The target is antibiotic biosynthesis monooxygenase from Rhizobium.

Target sequence (residues cited without a prefix): MSQQLTVIAHLVTWPEKVDEAKTAMLLLIEKTRSEDGCVDYDLHQDNDNPMEFTFYEIWKNRQAWEEHMEMPYLKEFVARGDEFFEIEPKIRFMAMISGRR

Starting antibody Fv (heavy chain H: and light chain L:, each numbered sequentially): VH: EVQLLESGGGLVQPGGSLRLSCAASGFVFYIGQMSWVRQAPGKGLEWVSSISFREKYTYYADSVKGRFTISRDNSKNTLYLQMNSLRAEDTAVYYCARVAVYWEGNDLYIDVWGQGTTVTVSS VL: QAVLTQPASLSASPGASASLTCTLRSGFNVGEYAVYWYQQKPGSPPQYLLRYKSDSSKQQGSGVPSRFSGSKDASANAGILLISGLQSEDEADYYCMIDDSNRLVFGGGTKLTVL

Backbone model:
């Protein structure tokens, strides 16, 4: 039985690109949630720092996430990274140990 | 698991050229920043070059700027170092390196090293 | 340009402690940098040991024993790697490193001998 994969991706926009980047990131949500391997895919904006965003993701396994990273819409988004983001994205891979409600 | 495998080292005359390759596996290569670090025989580590995951941002040590070119082919999960106008002081073991960003900060560090490939520049 | 200077060698007895210094060139403030430490044994690539910026901003590398720790000496403008309870397997070359605006700067390395 494959373990589910939690992915935390932290993104920091240029100050002047917050709204454009948010719009672009929100366009990923419906497409990504439609992928067979996607369990959860949620975008968060920091309450104090509007330039800071976090994707909280759960995938059926690592392969599902790697397939997601090959989708044309995601590759197109990543290719625009210089336009939106001040720093390179930080990505952390984790396993949920508490179980889901 | 994560592996970085360098190749392309060898013996070359001063003024010559050589291209190093690094095959990456076990991670999503195209979103990772990569570096080359070298170590001359009996000497310390010297950072040579870095390339961002977006390819357009490249950085070079002053000692190699204008002679070396870092590049990547994300479809092949491969990092390259084109070395031109080689000098005796370029003789070293060249390490392929994966660069990470500290989670709670913005500082860069190397979290994975390859085994290295040896370049000898000698007449 | 930032420069890190390390003593070329250091010797210490098994079970003792070793304090390895990494001095940042004057004109730069070590307090503004995270200092990274790497261990390299003969014939092998370096391995990440730990990061120290402050007591609230530090990281131990995966599988690195807690007897390895980082600190700073502000008056000497230096990062410090402390190895307590020295074992023969700690005999290696040790390098410090900082990120100076996307340029990685290494110290010259210290050869630690455990006698």
């Amino acid at each position: 039985m494959s373990q589910q994969l939690t992915v935390i991706a932290h993104l920091v926009t240029w100050p002047e690109k917050v709204d454009e980047a948010k719009t672009a990131m929100l366009l990923l949500i419906e497409k990504t949630r439609s992928e067979d391997g996607c369990v959860d895919y949620d975008l968060h904006q920091d309450n104090d720092n509007p330039m800071e965003f976090t994707f909280y993701e759960i995938w059926k396994n690592r392969q599902a996430w790697e397939e997601h990273m090959e989708m044309p819409y995601l590759k197109e988004f990543v290719a625009r990274g210089d336009e939106f983001f001040e720093i390179e994205p930080k990505i952390r891979f984790m396993a949920m140990i508490s179980g889901r409600r | 698991e994560v592996q970085l495998l360098e190749s392309g080292g060898g013996l070359v005359q001063p003024g010559g050229s050589l291209r190093l390759s690094c095959a990456a596996s076990g991670f999503v290569f195209y979103i990772g920043q990569m570096s080359w670090v070298r170590q001359a025989p009996g000497k310390g580590l010297e950072w040579v070059s870095s390339i961002s995951f977006r390819e357009k941002y490249t950085y070079y040590a002053d000692s190699v700027k204008g002679r070396f070119t870092i590049s990547r082919d994300n479809s092949k999960n491969t990092l390259y170092l084109q070395m031109n106008s080689l000098r005796a002081e370029d003789t070293a073991v060249y390490y392929c390196a994966r660069v990470a960003v500290y989670w709670e900060g913005n500082d860069l560090y190397i979290d994975v090293w390859g085994q290295g490939t040896t370049v000898t520049v000698s007449s | 340009q930032a420069v890190l200077t390390q003593p070329a060698s250091l010797s210490a007895s098994p079970g003792a402690s070793a304090s390895l210094t990494c001095t940042l060139r004057s004109g730069f403030n070590v307090g503004e940098y995270a200092v990274y430490w790497y261990q390299q044994k003969p014939g092998s690539p370096p391995q990440y040991l730990l990061r120290y910026k402050s007591d609230s901003s530090k990281q131990q590398g995966s599988g690195v024993p807690s007897r390895f720790s980082g600190s700073k000496d502000a008056s000497a403008n230096a990062g410090i790697l402390l190895i307590s309870g020295l074992q023969s397997e700690d005999e290696a070359d040790y390098y410090c490193m900082i990120d100076d605006s996307n340029r990685l700067v290494f110290g010259g390395g210290t050869k630690l001998t455990v006698l």

All structures and binding effects here are predictions from computer-modelled interfaces, not measurements.

## Variant 1

What does H:F53->K do in CDR-H2?

Prediction: It is disfavored relative to the starting design, which remains the baseline. An aromatic ring gives way to a flexible, positively charged side chain, but neither design is placed reliably on the target, so contacts cannot explain the result.

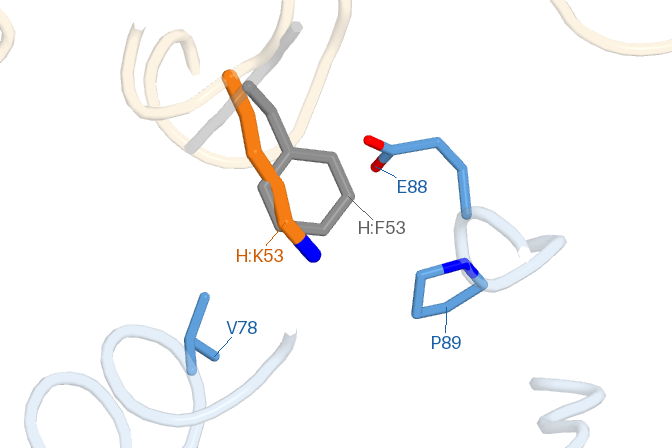
H:F53->K near target V78, E88 and P89, with the old side chain gray, the new one orange and target residues blue. Each close-up shows one of several predicted models, with close polar atoms joined by dashes; the text counts only contacts that most of the models share.

## Variant 2

How does H:W103->V fare in CDR-H3?

Prediction: The calculation disfavors it. Valine offers much less surface than tryptophan, though with both binding modes uncertain, lost packing is only a possibility.

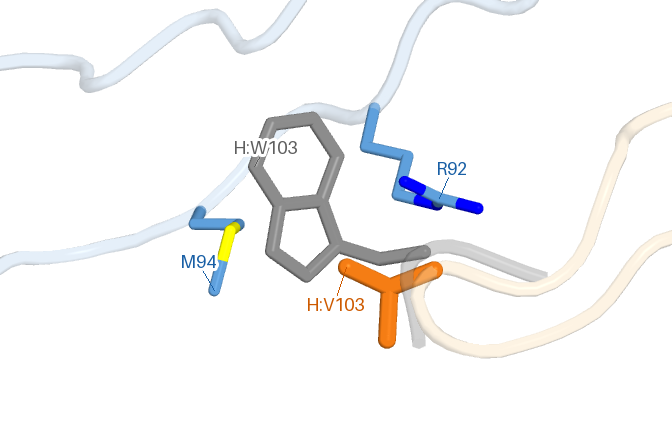
H:W103->V near target R92 and M94, with the old binder superimposed on the new pose.

## Variant 3

What about H:W103->F at the same position?

Prediction: This is also disfavored, again without a dependable model of the complex. An aromatic ring alone apparently cannot stand in for tryptophan, whose larger size or ring NH may matter.

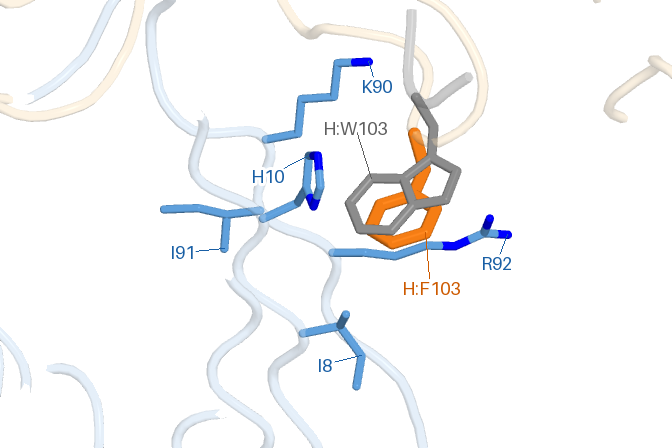
H:W103->F with target I8, H10, K90, I91 and R92.

## Variant 4

What follows from H:V28->Y in CDR-H1?

Prediction: The baseline is favored over this variant. A small branched side chain becomes a large aromatic one, but its surroundings are too uncertain to identify a cause.

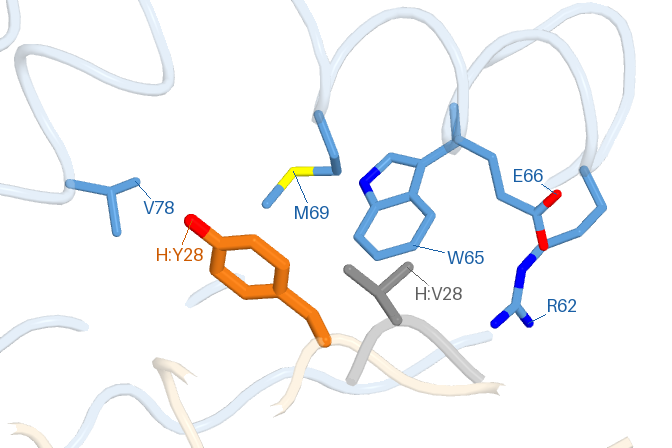
H:V28->Y with target R62, W65, E66, M69 and V78.

## Variant 5

How does H:V28->T compare with the baseline?

Prediction: It is disfavored, and the binding mode is still unresolved. Threonine has roughly valine's shape, with a hydroxyl replacing a methyl. Together with the tyrosine result, this suggests a preference for a compact, nonpolar side chain.

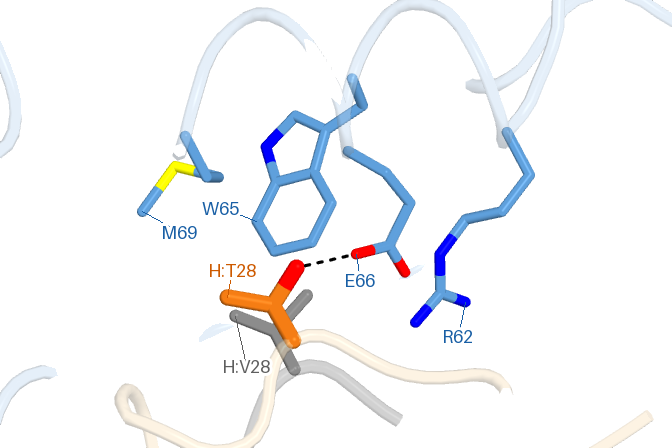
H:V28->T with target R62, W65, E66 and M69.

## Variant 6

What is the effect of H:Q33->R in CDR-H1?

Prediction: The calculation strongly favors it, and it becomes the baseline. The antibody now takes a well-defined position, with H:R33 lying against target E88 and forming a salt bridge to it. Neutral glutamine cannot supply that charge pairing, which plausibly helps anchor the antibody on this target loop.

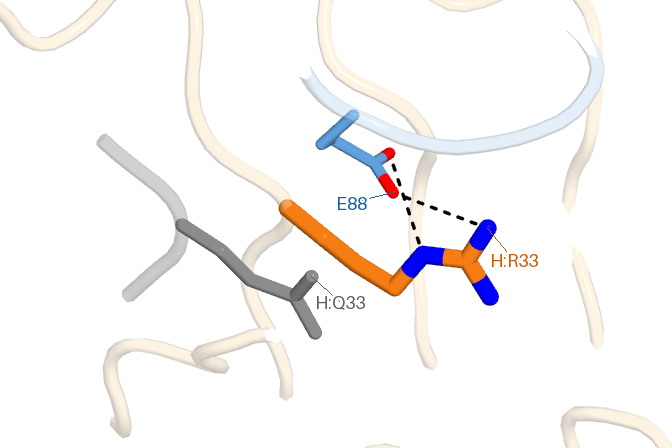
H:Q33->R beside target E88.

## Variant 7

What happens with H:S52->R in CDR-H2?

Prediction: It is strongly favored and joins H:R33 in the baseline. H:S52 makes a hydrogen bond to target D82. The longer arginine forms salt bridges with both D82 and E88, rests against E88 and hydrogen-bonds to the F85 backbone.

Some contacts disappear: H:I31 with target I91, H:R54 with D82, and the H:F53 backbone hydrogen bond to E88. Linking two acidic side chains appears to outweigh these losses.

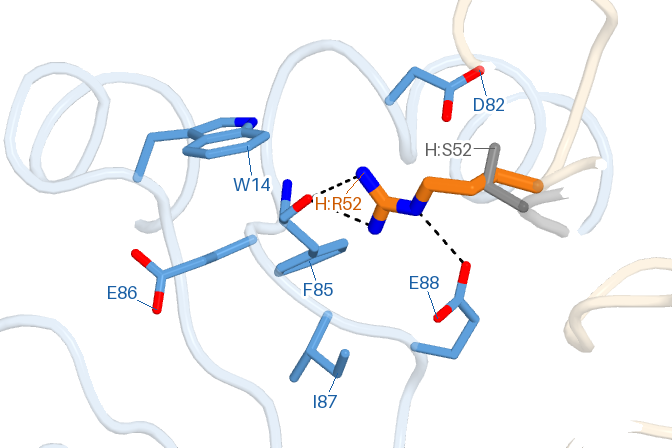
H:S52->R among target W14, D82, F85, E86, I87 and E88.

## Variant 8

How does the design respond to H:Y30->F in CDR-H1?

Prediction: The substitution is disfavored. Phenylalanine keeps the packing against target K75 and V78 but lacks tyrosine's hydroxyl, and the hydrogen bond to the M69 backbone is lost. The salt bridge from H:R52 to D82 also goes, so the cost may be partly indirect.

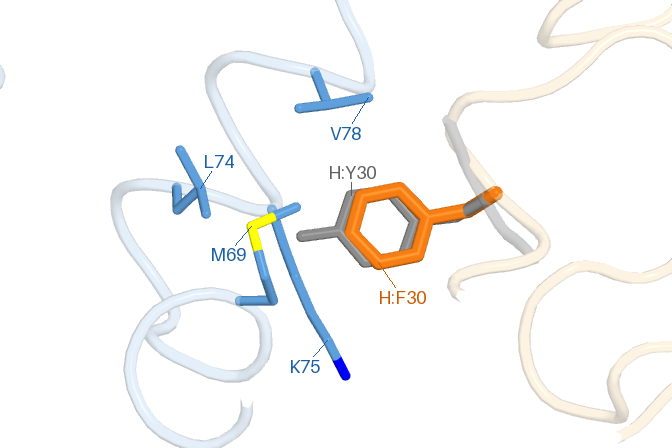
H:Y30->F with target M69, L74, K75 and V78.

## Variant 9

And H:Y30->L?

Prediction: The calculation strongly disfavors it. Leucine also touches target K75 and V78 without bonding to the M69 backbone. New contacts from H:R52 to I87 and the E86 backbone do not compensate. Since phenylalanine costs less, the flat ring probably suits this helical surface in a way leucine does not.

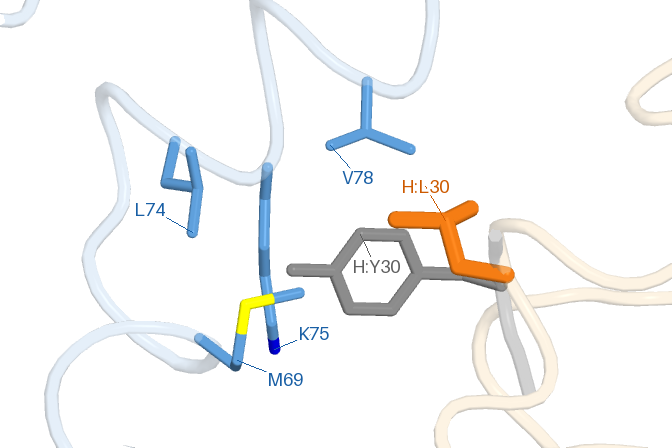
H:Y30->L with target M69, L74, K75 and V78.

## Variant 10

What comes of H:V101->E in CDR-H3?

Prediction: This variant is strongly disfavored. H:V101 sits against target I87 and K90. Glutamate keeps the K90 contact and adds a salt bridge to it, but loses I87, and the antibody shifts.

H:R52 loses its bonds to D82 and the F85 backbone, and H:I31 leaves V78. In exchange, the H:F53 backbone bonds to E88, while H:R54 contacts D82 and the G81 backbone. The new charge pair seems a poor trade for nonpolar packing and the established H:R52 network.

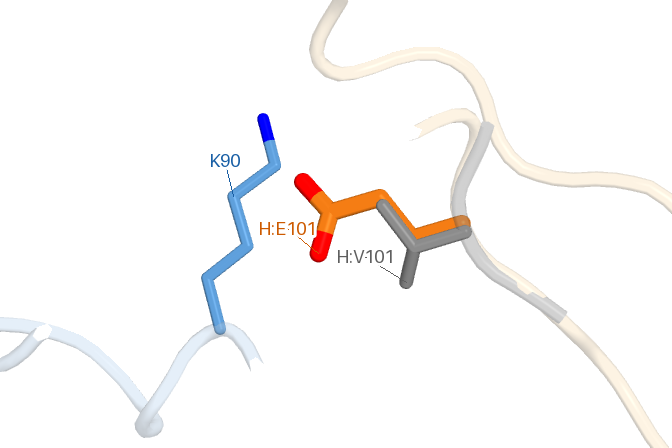
H:V101->E beside target K90, with the old binder superimposed on the new pose.

## Variant 11

What does H:I31->R do in CDR-H1?

Prediction: It is strongly disfavored by the calculation. H:I31 nestles against target M69 and V78, whereas the arginine variant has no reliable placement. A long, charged side chain is probably hard to accommodate on this hydrophobic patch.

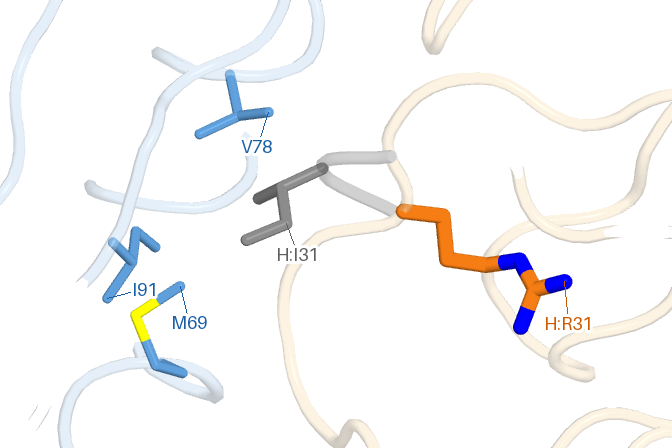
H:I31->R near target M69, V78 and I91, with the variant superimposed on the baseline pose.

## Variant 12

How does H:R54->S fare in CDR-H2?

Prediction: It is favored and carried forward. H:R54 hydrogen-bonds to the backbone of target A79. Serine instead bonds to D82 through both its side chain and its backbone, although H:I31 loses contact with M69. A smaller residue may let the loop approach D82 at a better angle.

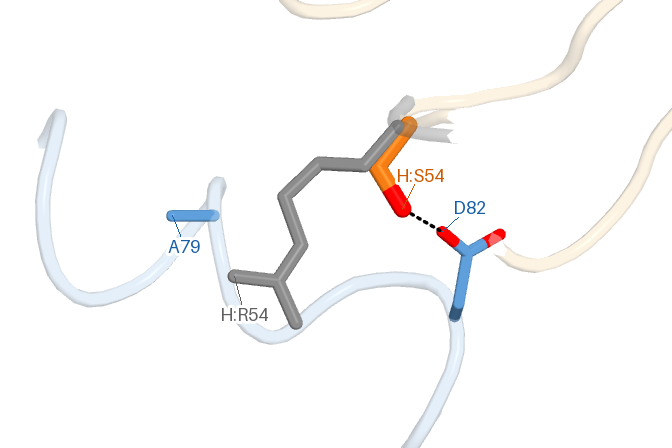
H:R54->S with target A79 and D82.

## Variant 13

What happens when H:S54->A/H:E55->G are made together?

Prediction: The calculation favors the pair, and both enter the baseline. H:A54 trades serine's hydrogen bonds for packing against target G81 and D82. H:E55 has no persistent target contact, whereas the H:G55 backbone hydrogen-bonds to D82.

Nearby, H:R52 gives up its packing and salt bridge with E88, gaining packing against D82 and a bond to the E86 backbone. H:I31 moves from V78 to M69. Glycine's flexibility and the removal of a negative charge near D82 could both help, but neither substitution is tested alone, so neither can take the credit.

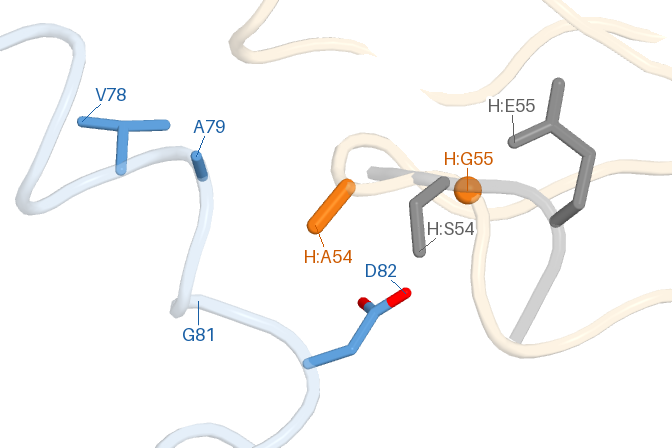
H:S54->A/H:E55->G with target V78, A79, G81 and D82.

## Variant 14

What is the combined effect of H:I31->K/H:G55->H?

Prediction: The pair is strongly disfavored. In the baseline, H:I31 touches target M69 and the H:G55 backbone bonds to D82, but the variant settles into no clear binding mode. Charge at the hydrophobic patch, bulk in CDR-H2 or both could be responsible.

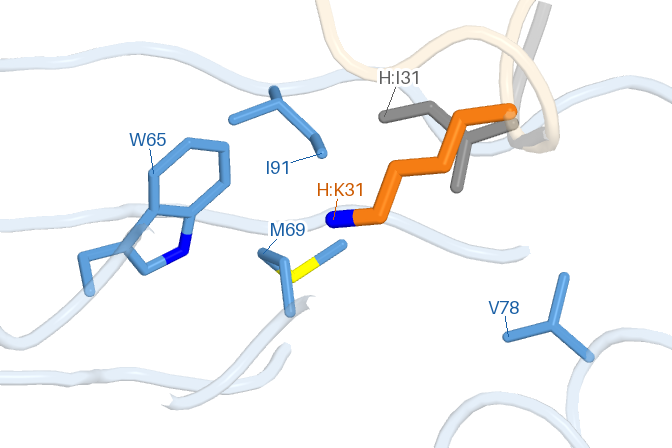
H:I31->K near target W65, M69, V78 and I91, with the variant superimposed on the baseline pose.

## Variant 15

How does H:I31->N compare with the baseline?

Prediction: It is disfavored, so isoleucine stays. Where H:I31 packs against target M69, asparagine only grazes M69, E88, P89 and I91. Similar size seems insufficient when the side chain is polar.

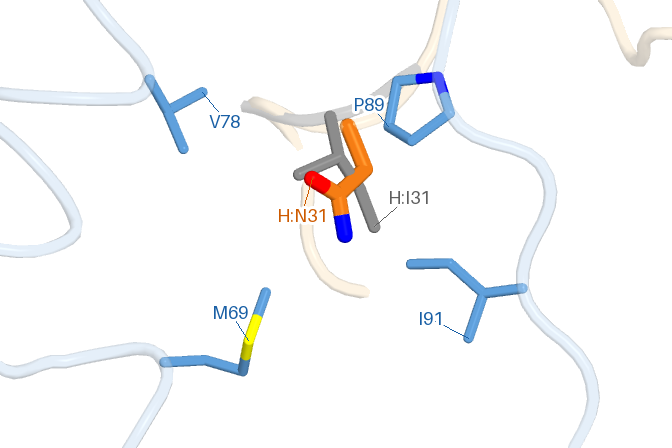
H:I31->N with target M69, V78, P89 and I91.

## The resulting design

The best design overall is variant 13, which the calculation strongly favors over the start. It carries H:Q33->R/H:S52->R/H:R54->A/H:E55->G, with the light chain unchanged, and its interface is modelled with confidence.

Final sequence: VH: EVQLLESGGGLVQPGGSLRLSCAASGFVFYIGRMSWVRQAPGKGLEWVSSIRFAGKYTYYADSVKGRFTISRDNSKNTLYLQMNSLRAEDTAVYYCARVAVYWEGNDLYIDVWGQGTTVTVSS VL: QAVLTQPASLSASPGASASLTCTLRSGFNVGEYAVYWYQQKPGSPPQYLLRYKSDSSKQQGSGVPSRFSGSKDASANAGILLISGLQSEDEADYYCMIDDSNRLVFGGGTKLTVL

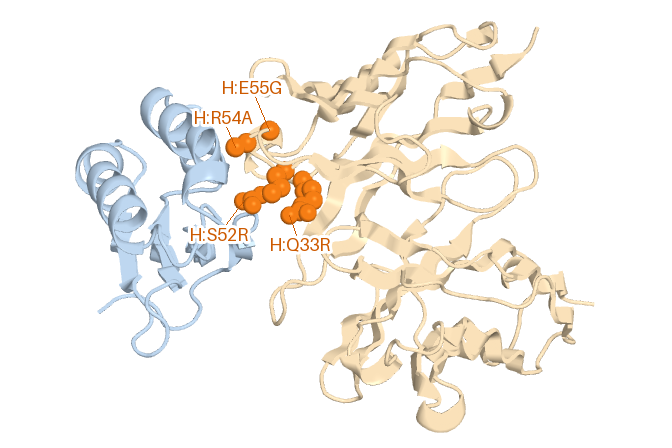
The final complex, with the target pale blue, the binder pale orange and side chains that differ from the start as orange spheres.

## What does this target want from a binder?

Above all, the predictions favor arginines facing the target's acidic D82 and E88. In the final model H:R33 pairs with E88, while H:R52 pairs with D82 and bonds to the F85 and E86 backbone. Next to them, the small residues H:A54 and H:G55 are favored as a pair, with the CDR-H2 backbone hydrogen-bonding to D82.

On the target's helical surface, the predictions favor nonpolar packing: H:V28 against W65 and M69, and H:I31 against M69. Tyrosine suits H:Y30, offering a ring for K75 and V78 and a hydroxyl for the M69 backbone.

Hydrophobic side chains are also favored toward the target's strands. H:F53 spans V78, G81, E88 and P89, H:V101 meets I87 and K90, and H:W103 covers I8, K90, I91 and R92. The roles of H:V28, H:F53 and H:W103 come from the final model, since their substitutions are compared only in designs of uncertain placement.

The calculation argues against charged or polar replacements for H:I31, tyrosine or threonine at H:V28, and trimming or removing the aromatic side chains of H:Y30, H:F53 and H:W103. It also disfavors glutamate at H:V101, even though that makes a salt bridge.